# Changing a minibinder against an SH3 domain-binding glutamic acid-rich-like protein

The target is an SH3 domain-binding glutamic acid-rich-like protein from Sedentaria, or possibly one domain of it. Its binding site is mostly helical and mixes nonpolar side chains with charged ones.

Target sequence: MVIKVYVSLVSGNVLMKVKQEHIRRILDVKKIPYEEIDLASPMCKEEKKFMQEKLKMAEEDLPALPPQIFKDKEHRGDYDGFFHALEAEELYSYLDIDVPKHEVEYIRKLESHRA

Starting binder, 73 residues: GNLSKFLSEEELEYAFEEIEGEREFAEKLREYLKEAIKRGNDEEIKELYDFMRKVRRTLQKAIAKIKKAVANQ

Predicted complex (target, then binder):
């Protein structure tokens, strides 16, 4: 599993909840494999420690809030970065993964017909 | 350009799944917004409304991909 999405499933914050759900739906629809790590789960202490250490190193001044996206052990960003990449058609680069075959063919066909 | 050769069934299915996924999510957001209105939480209402606009844009982009695929050159 290459992509990990750190979430909080028991949050009372509705905006955090919808951001987490939107990431999940987009990844599912695009067939991007990922693992969802619930920071509110007592079974995830090691993953919580890892995320806190990585985010402290990058942004000690601000608390990092779920959702947070990693590829392997590298932080890719939060929901705002994810959405910006999605809107800019740069999601695969943002996640640092290869473009799925069906997306490459579709894009190539569109470029050849619009030129 | 024959249109049936432009997109395979697999490519069309994926495009369709993108549209359905965003539509389903937009419907869920409407339910969250209705609940926020019932609670009178103005901050939630504003944030959810702004979020719905983001989702509407992604849905429109997914639909535009299909329209481009159907339009001949």
């Amino acid at each position: 599993m290459v992509i990990k999405v750190y979430v909080s499933l028991v949050s009372g914050n509705v905006l955090m909840k919808v951001k987490q759900e939107h990431i999940r739906r987009i990844l599912d629809v695009k067939k991007i494999p990922y693992e969802e790590i619930d920071l509110a789960s007592p079974m995830c202490k090691e993953e919580k420690k890892f995320m806190q250490e990585k985010l402290k190193m990058a942004e000690e001044d601000l608390p990092a809030l779920p959702p947070q996206i990693f590829k392997d052990k590298e932080h890719r960003g939060d929901y705002d970065g994810f959405f910006h990449a999605l809107e800019a058609e740069e999601l695969y680069s943002y996640l640092d993964i290869d473009v799925p075959k069906h997306e490459v063919e579709y894009i190539r066909k569109l470029e050849s017909h619009r030129a | 350009g024959n249109l049936s050769k432009f997109l395979s069934e697999e490519e069309l299915e994926y495009a369709f799944e993108e549209i359905e996924g965003e539509r389903e999510f937009a419907e869920k957001l409407r339910e969250y917004l209705k609940e926020a209105i019932k609670r009178g939480n103005d901050e939630e209402i504003k944030e959810l409304y702004d979020f719905m606009r983001k989702v509407r844009r992604t849905l429109q982009k997914a639909i535009a991909k299909i329209k481009k695929a159907v339009a001949n050159q």

The binder's first helix runs past target Val18, Glu21, His22 and Arg25, and its second past target Val14, Leu15, Phe83 and Glu87. Its opening loop meets target Lys109 and His113.

Every structure and binding effect here comes from computer prediction, not measurement. Each mutant is built on the best design so far and compared with it.

## F6M, L48F and K65G

Binder Phe6 rests against target Lys109 and His113, Leu48 covers target Val14 and Val18, and Lys65 pairs with target Glu89. Would switching to this mutant improve predicted binding?

No, it is a large setback. The binder cannot be placed reliably, so no contacts show which change is responsible. The starting design stays.

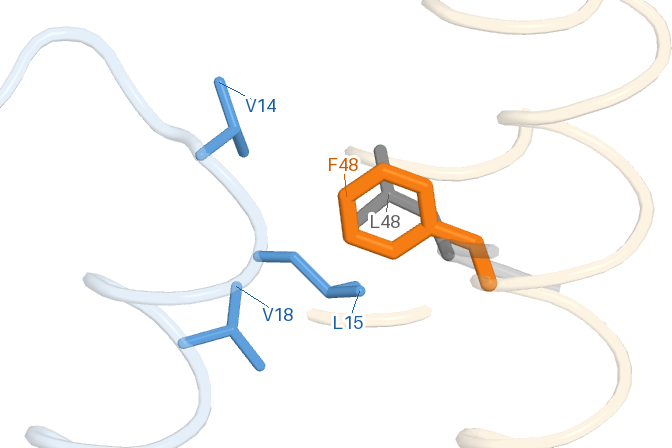
L48F near target Val14, Leu15 and Val18, with the old side chain gray, the new one orange and target residues blue. Only one of the repeated predictions is pictured each time, with dashes for its possible hydrogen bonds; the text follows the consensus of the predictions, so the two can differ.

## K68R

Binder Lys68, late in the second helix, has no consistent partner. Would ordering K68R give a better predicted binder?

No, an equivalent one, so it is set aside. Arginine finds no steady partner either, which probably explains why trading one positive side chain for another matters little.

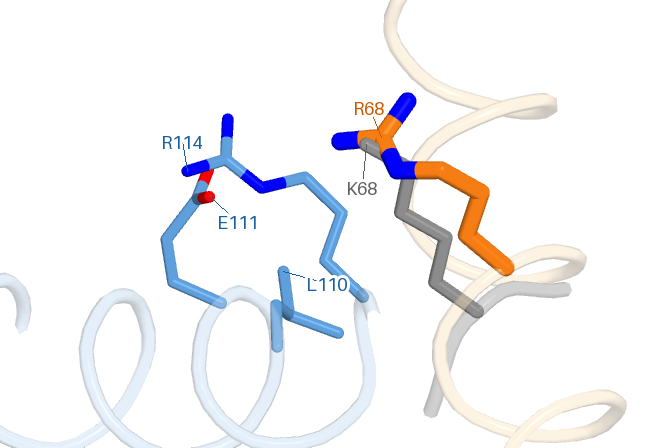
K68R near target Leu110, Glu111 and Arg114.

## K28R, Y32D and K54I

Binder Lys28 pairs with target Glu21, and Lys54 touches target Phe83. Binder Tyr32 covers target Val14, Lys17 and Val18 and hydrogen-bonds to Glu21. Is this mutant expected to lose grip?

Yes, its predicted grip loosens. Arg28 keeps the salt bridge and Ile54 still meets target Phe83, but Asp32 hardly reaches the target. Losing the ring's coverage is a plausible cause, though it is not isolated.

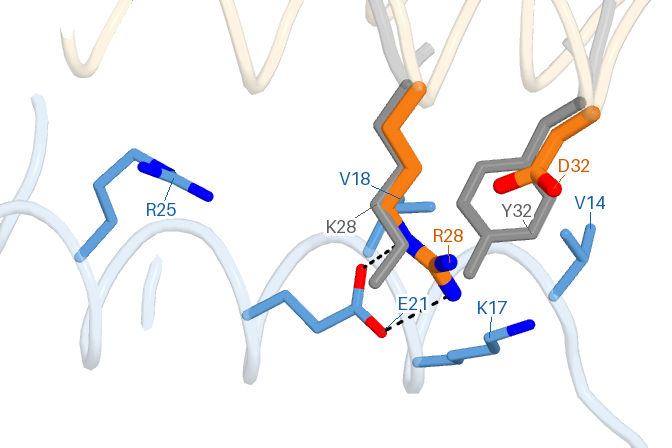
Y32D and K28R with target Val14, Lys17, Val18, Glu21 and Arg25.

## F25S, L48Y and T58F

Binder Phe25 lies among target Val18, Glu21, His22 and Arg25. Binder Leu48 touches the target's Val14 and Val18, and Thr58 its Phe83. Do these changes make a better binder in the model?

No, a far worse one, with no dependable bound arrangement. Removing one ring while adding two elsewhere may spoil the fit.

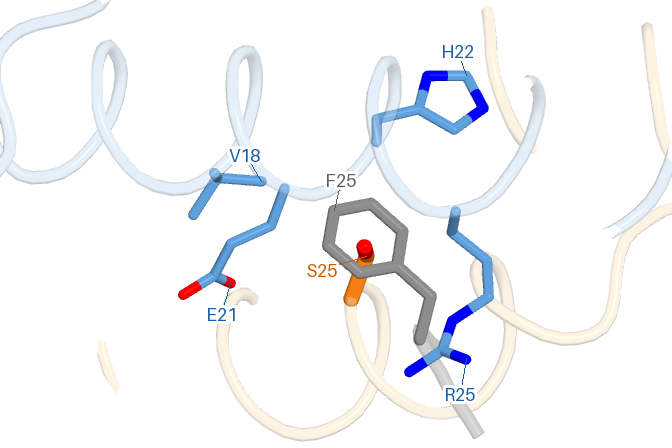
F25S with target Val18, Glu21, His22 and Arg25.

## E22Q, K28P and K54I

Binder Glu22 hydrogen-bonds to target His22, Lys28 pairs with target Glu21, and Lys54 touches target Phe83. True or false: these changes weaken predicted binding?

True, it becomes much weaker, and no convincing complex emerges. Proline may disrupt the first helix because it cannot donate a backbone hydrogen bond, though the other changes could contribute.

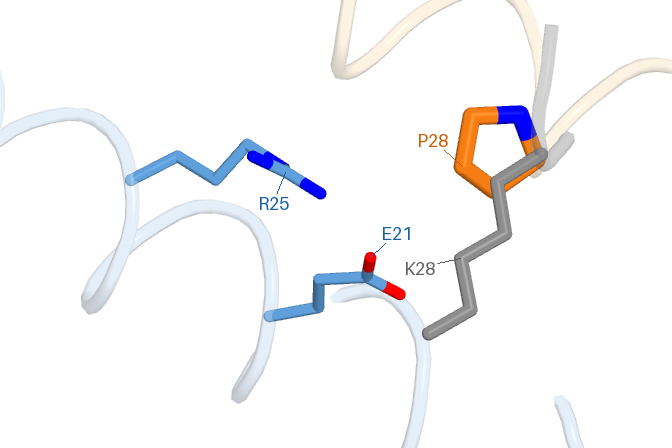
K28P with target Glu21 and Arg25.

## E22M

Methionine replaces binder Glu22, the hydrogen-bond partner of target His22. For predicted binding, is this an upgrade or a downgrade?

A large downgrade. Met22 only grazes target Ile26, and binder Leu48 and Phe51 lose some packing. The hydrogen bond, which this nonpolar side chain does not replace, may help seat both helices.

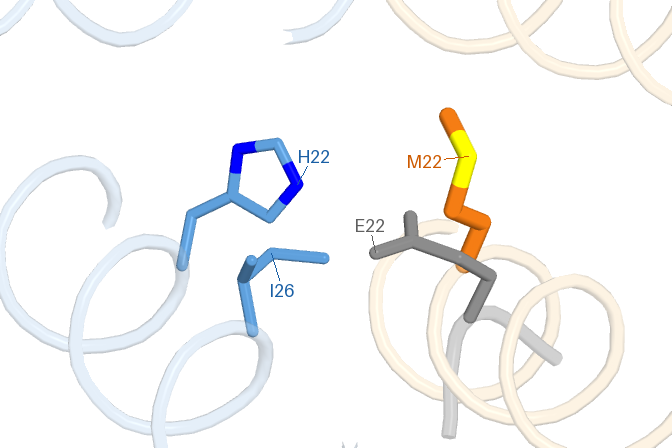
E22M with target His22 and Ile26.

## T58S

Binder Thr58, in the second helix, rests on target Phe83. Serine keeps its hydroxyl and drops its methyl group. Would swapping to T58S improve predicted binding?

Yes, an improvement, and it becomes the best design so far. Ser58 touches both target Phe83 and Glu87. Binder Glu22 now nestles against target His22, and binder Ile66 reaches target Leu110, although some packing elsewhere lapses. The smaller side chain may let the helix settle closer.

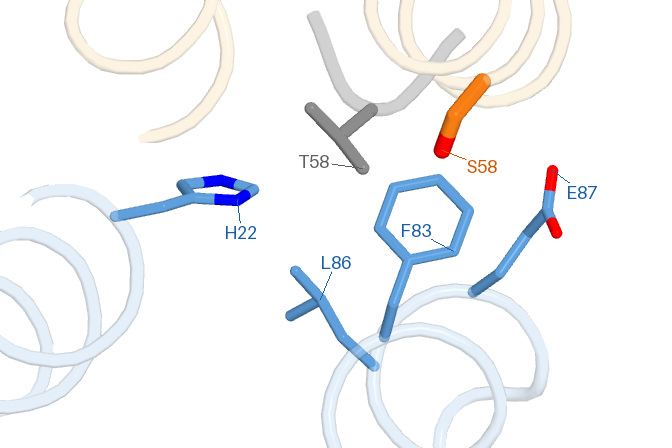
T58S with target His22, Phe83, Leu86 and Glu87.

## K68R alongside Ser58

In this design, binder Lys68 touches target Ala115. Would ordering K68R now give a better predicted binder?

No, an equivalent one, and lysine stays. Arg68 merely brushes target His113, suggesting a peripheral position.

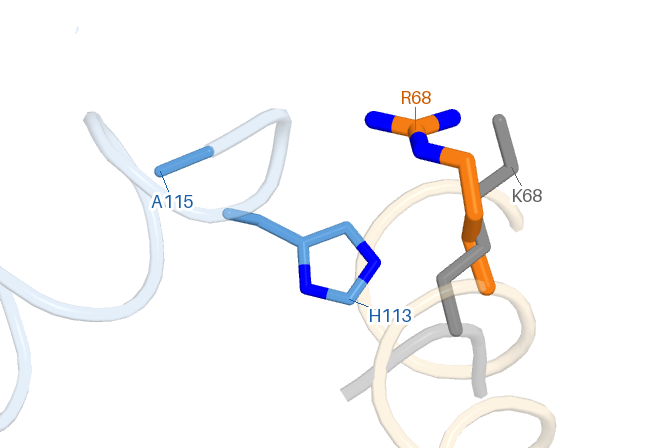
K68R with target His113 and Ala115.

## E18D, E24I and K28A

Binder Glu18, Glu24 and Lys28 form salt bridges with target Lys30, Arg25 and Glu21, respectively. Would this mutant lose grip in the model?

Yes, its predicted grip loosens greatly. Asp18 keeps its bridge, but Ile24 only leans on target Arg25, and Ala28 scarcely reaches target Glu21. Giving up these charge pairs together may unseat the first helix.

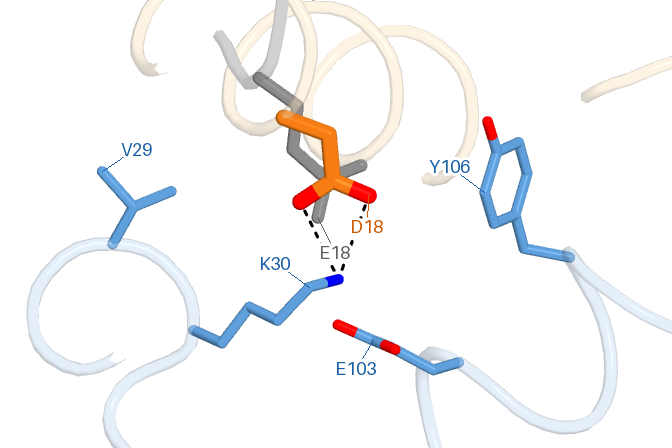
E18D with target Val29, Lys30, Glu103 and Tyr106.

## L48I

Binder Leu48 covers target Val14 and Val18, and isoleucine is its isomer. Does L48I make a better predicted binder?

No, a far worse one. Ile48 leaves both valines and only skims target Leu15. Isoleucine branches nearer the backbone, so this patch apparently demands a particular shape as well as nonpolar character.

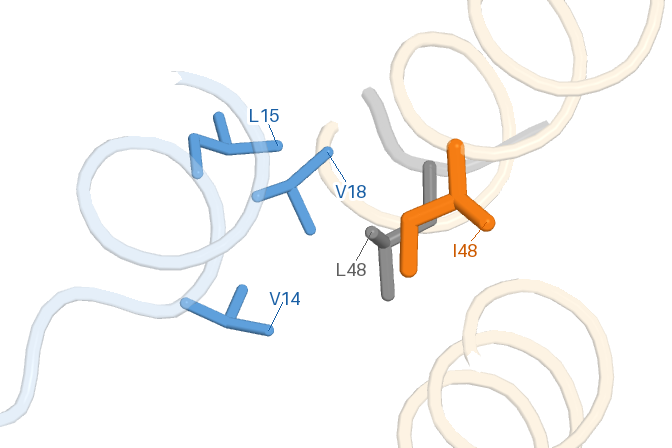
L48I with target Val14, Leu15 and Val18.

## F25E, L48I and F51M

Binder Phe25 touches target Glu21, His22 and Arg25, while binder Leu48 and Phe51 together cover target Val14, Leu15, Val18, Lys19 and Tyr79. True or false: this mutant is predicted to bind more weakly?

True, it becomes weaker. Ile48 makes only glancing contact, and Met51 loses target Leu15. Glu25 gains a salt bridge to target Arg25, perhaps one reason the loss is smaller than with L48I alone.

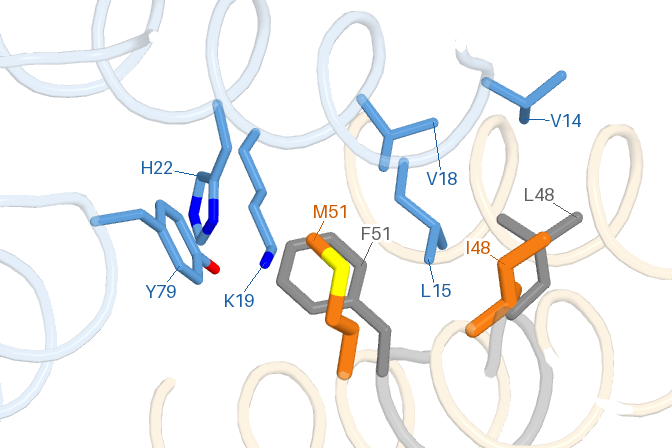
F51M and L48I with target Val14, Leu15, Val18, Lys19, His22 and Tyr79.

## F6L, L7A and E22K

In the binder's loop, Phe6 touches target Lys109 and His113, and Leu7 touches target Tyr106 and Lys109. Binder Glu22 bonds to target His22. Is this a predicted upgrade or downgrade?

A steep downgrade, with no trustworthy placement of the binder. Trimming the loop's side chains and reversing the charge beside target His22 could both contribute.

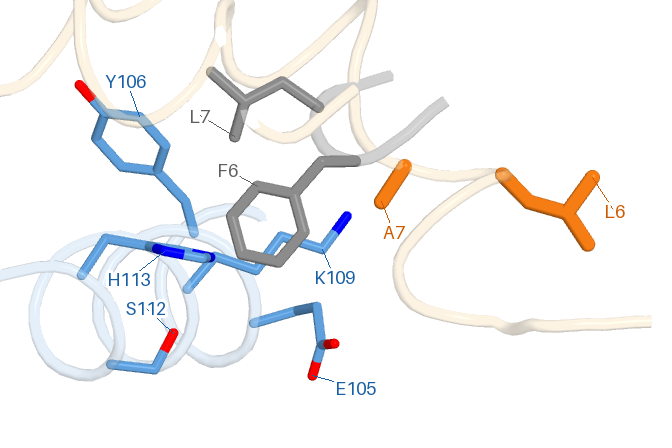
F6L and L7A, overlaid on the earlier design's pose, with target Tyr106, Lys109 and His113.

## F6L

Binder Phe6 lies against target Lys109 and His113, with a backbone hydrogen bond to Lys109. Would adopting F6L alone improve predicted binding?

No, it is a setback. Leu6 keeps the backbone bond but loses the packing, suggesting that the broad, flat ring matters.

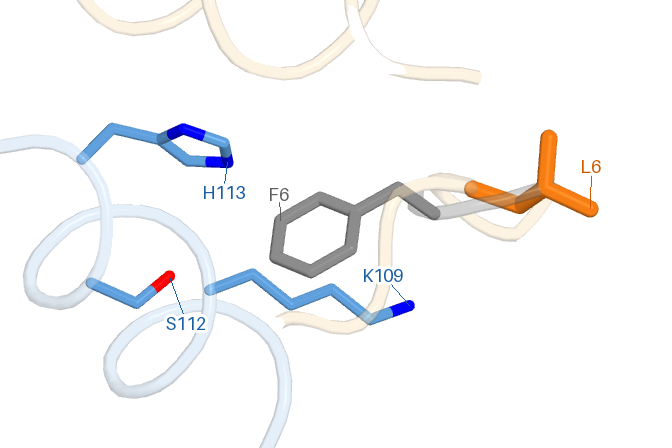
F6L with target Lys109, Ser112 and His113.

## Y32H

Binder Tyr32 now touches target Lys17 and Val18 and hydrogen-bonds to target Glu21. Would ordering Y32H give a better predicted binder?

No, an equivalent one, so tyrosine stays. His32 makes the same contacts, probably because it also combines a flat ring with a hydrogen-bonding group.

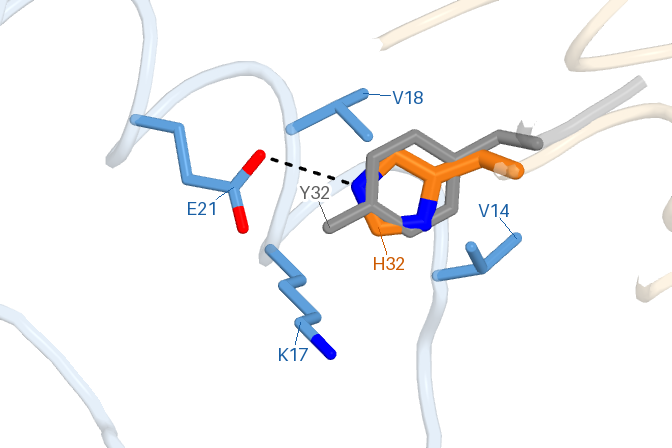
Y32H with target Val14, Lys17, Val18 and Glu21.

## K28S, K54M and K68R

Binder Lys28 pairs with target Glu21, Lys54 pairs with target Asp80 while touching Phe83, and Lys68 meets target Ala115. Is this mutant expected to lose grip?

No, its predicted grip tightens, and all three changes join T58S in the best design so far. Ser28 hydrogen-bonds to target Glu21, Met54 lies on target Phe83, and Arg68 grazes target His113. Methionine may suit the aromatic surface better than lysine does. K68R alone makes little difference, which points toward the other changes without separating them.

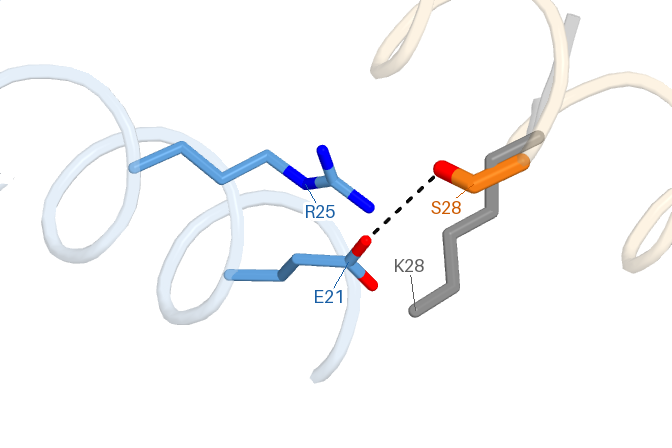
K28S with target Glu21 and Arg25.

## A15Y, E47P and M54L

Binder Ala15 touches target Tyr106, Glu47 brushes target Leu15, and Met54 rests on target Phe83. Do these changes make a better predicted binder?

No, a far worse one. Each new side chain contacts the same partner, so those contacts do not explain it. Proline may strain the second helix, or Tyr15 may crowd binder Tyr14, which loses its hold on target Lys30 and Tyr106.

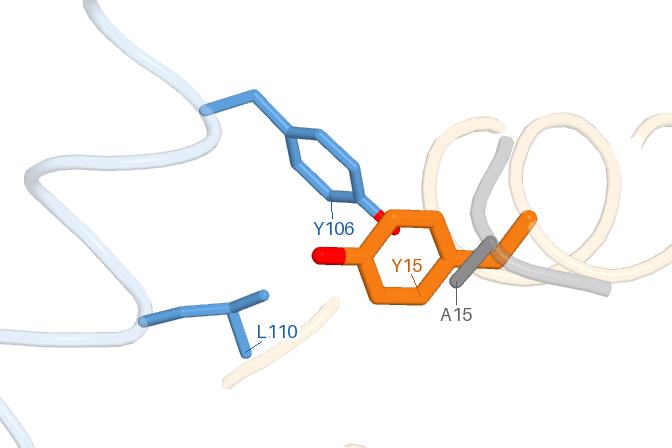
A15Y with target Tyr106 and Leu110.

## E47Q

Binder Glu47 only just reaches target Leu15, and glutamine removes its charge. True or false: E47Q weakens predicted binding?

False; it barely shifts, and the change is not kept. Gln47 settles against target Leu15, but binder Tyr14 loses hydrogen bonds to target Lys30 and Glu103. Gains and losses may cancel.

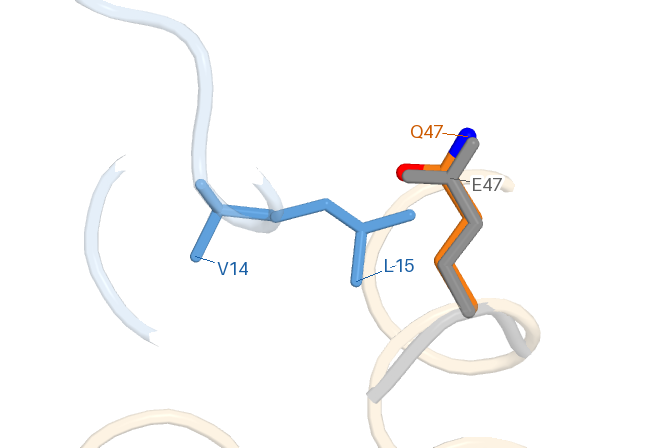
E47Q with target Val14 and Leu15.

## F6L, Y32L and N72H

Binder Phe6 and Asn72 both touch target His113, and Phe6 also meets target Lys109. Binder Tyr32 covers target Val14 and Val18 and bonds to Glu21. Is this a predicted upgrade or downgrade?

A downgrade. Leu6 loses packing against target Lys109, Leu32 loses the hydrogen bond, and His72 barely reaches target His113. F6L is unfavorable alone, so the others' share is uncertain.

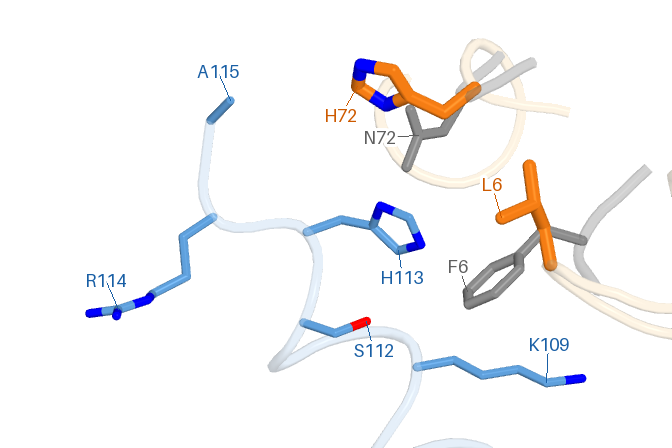
F6L and N72H with target Lys109, Ser112, His113, Arg114 and Ala115.

## F51W, M54L and N72S

Binder Phe51 sits among target Leu15, Val18, Lys19 and Tyr79. Binder Met54 touches target Phe83, and Asn72 target His113. Would switching to this mutant improve predicted binding?

No, it is a large setback, and the binder's position becomes uncertain. Tryptophan may be too bulky for that space, although M54L also appears in another badly faring mutant.

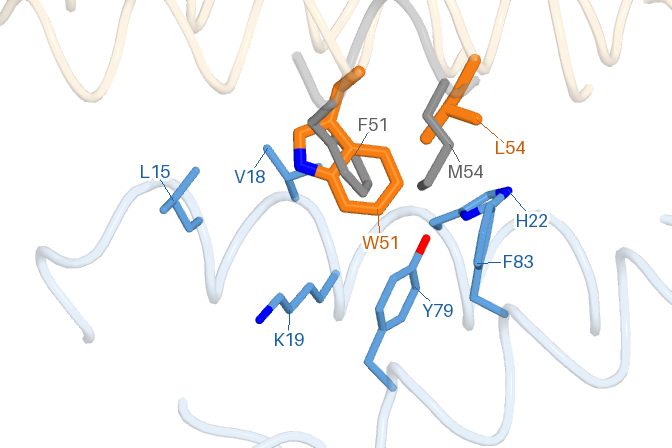
F51W and M54L with target Leu15, Val18, Lys19, His22, Tyr79 and Phe83.

## The resulting design and what the target wants

The best design overall carries K28S, K54M, T58S and K68R. It is predicted to bind far better than the start, with a confidently modelled interface.

Final sequence: GNLSKFLSEEELEYAFEEIEGEREFAESLREYLKEAIKRGNDEEIKELYDFMRMVRRSLQKAIAKIKRAVANQ

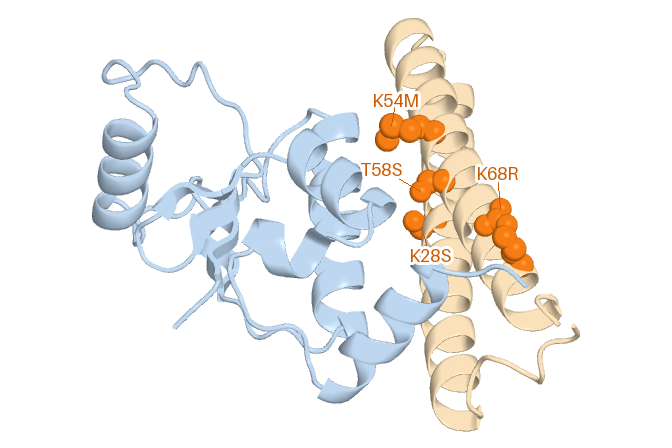
The final complex, with the target pale blue, the binder pale orange and side chains that differ from the start as orange spheres.

The predictions favor leucine at binder position 48 against target Val14 and Val18, glutamate at 22 bonding to target His22, phenylalanine at 6 against target Lys109 and His113, and a small serine at 58 beside target Phe83 and Glu87. Single changes support each of these. At binder position 32, either tyrosine or histidine supplies a ring that bonds to target Glu21.

Evidence from combined changes is less direct, but favors keeping binder Phe25 and Phe51 against the target helix bearing Val18 and His22, and using Ser28 together with Met54. Binder positions 47 and 68 tolerate conservative swaps.

The predictions argue against reshaping binder Leu48, removing the ring of Phe6 or making Glu22 nonpolar. More tentatively, they disfavor prolines within the helices, extra bulk at packed positions and stripping salt bridges from the first helix without a polar replacement.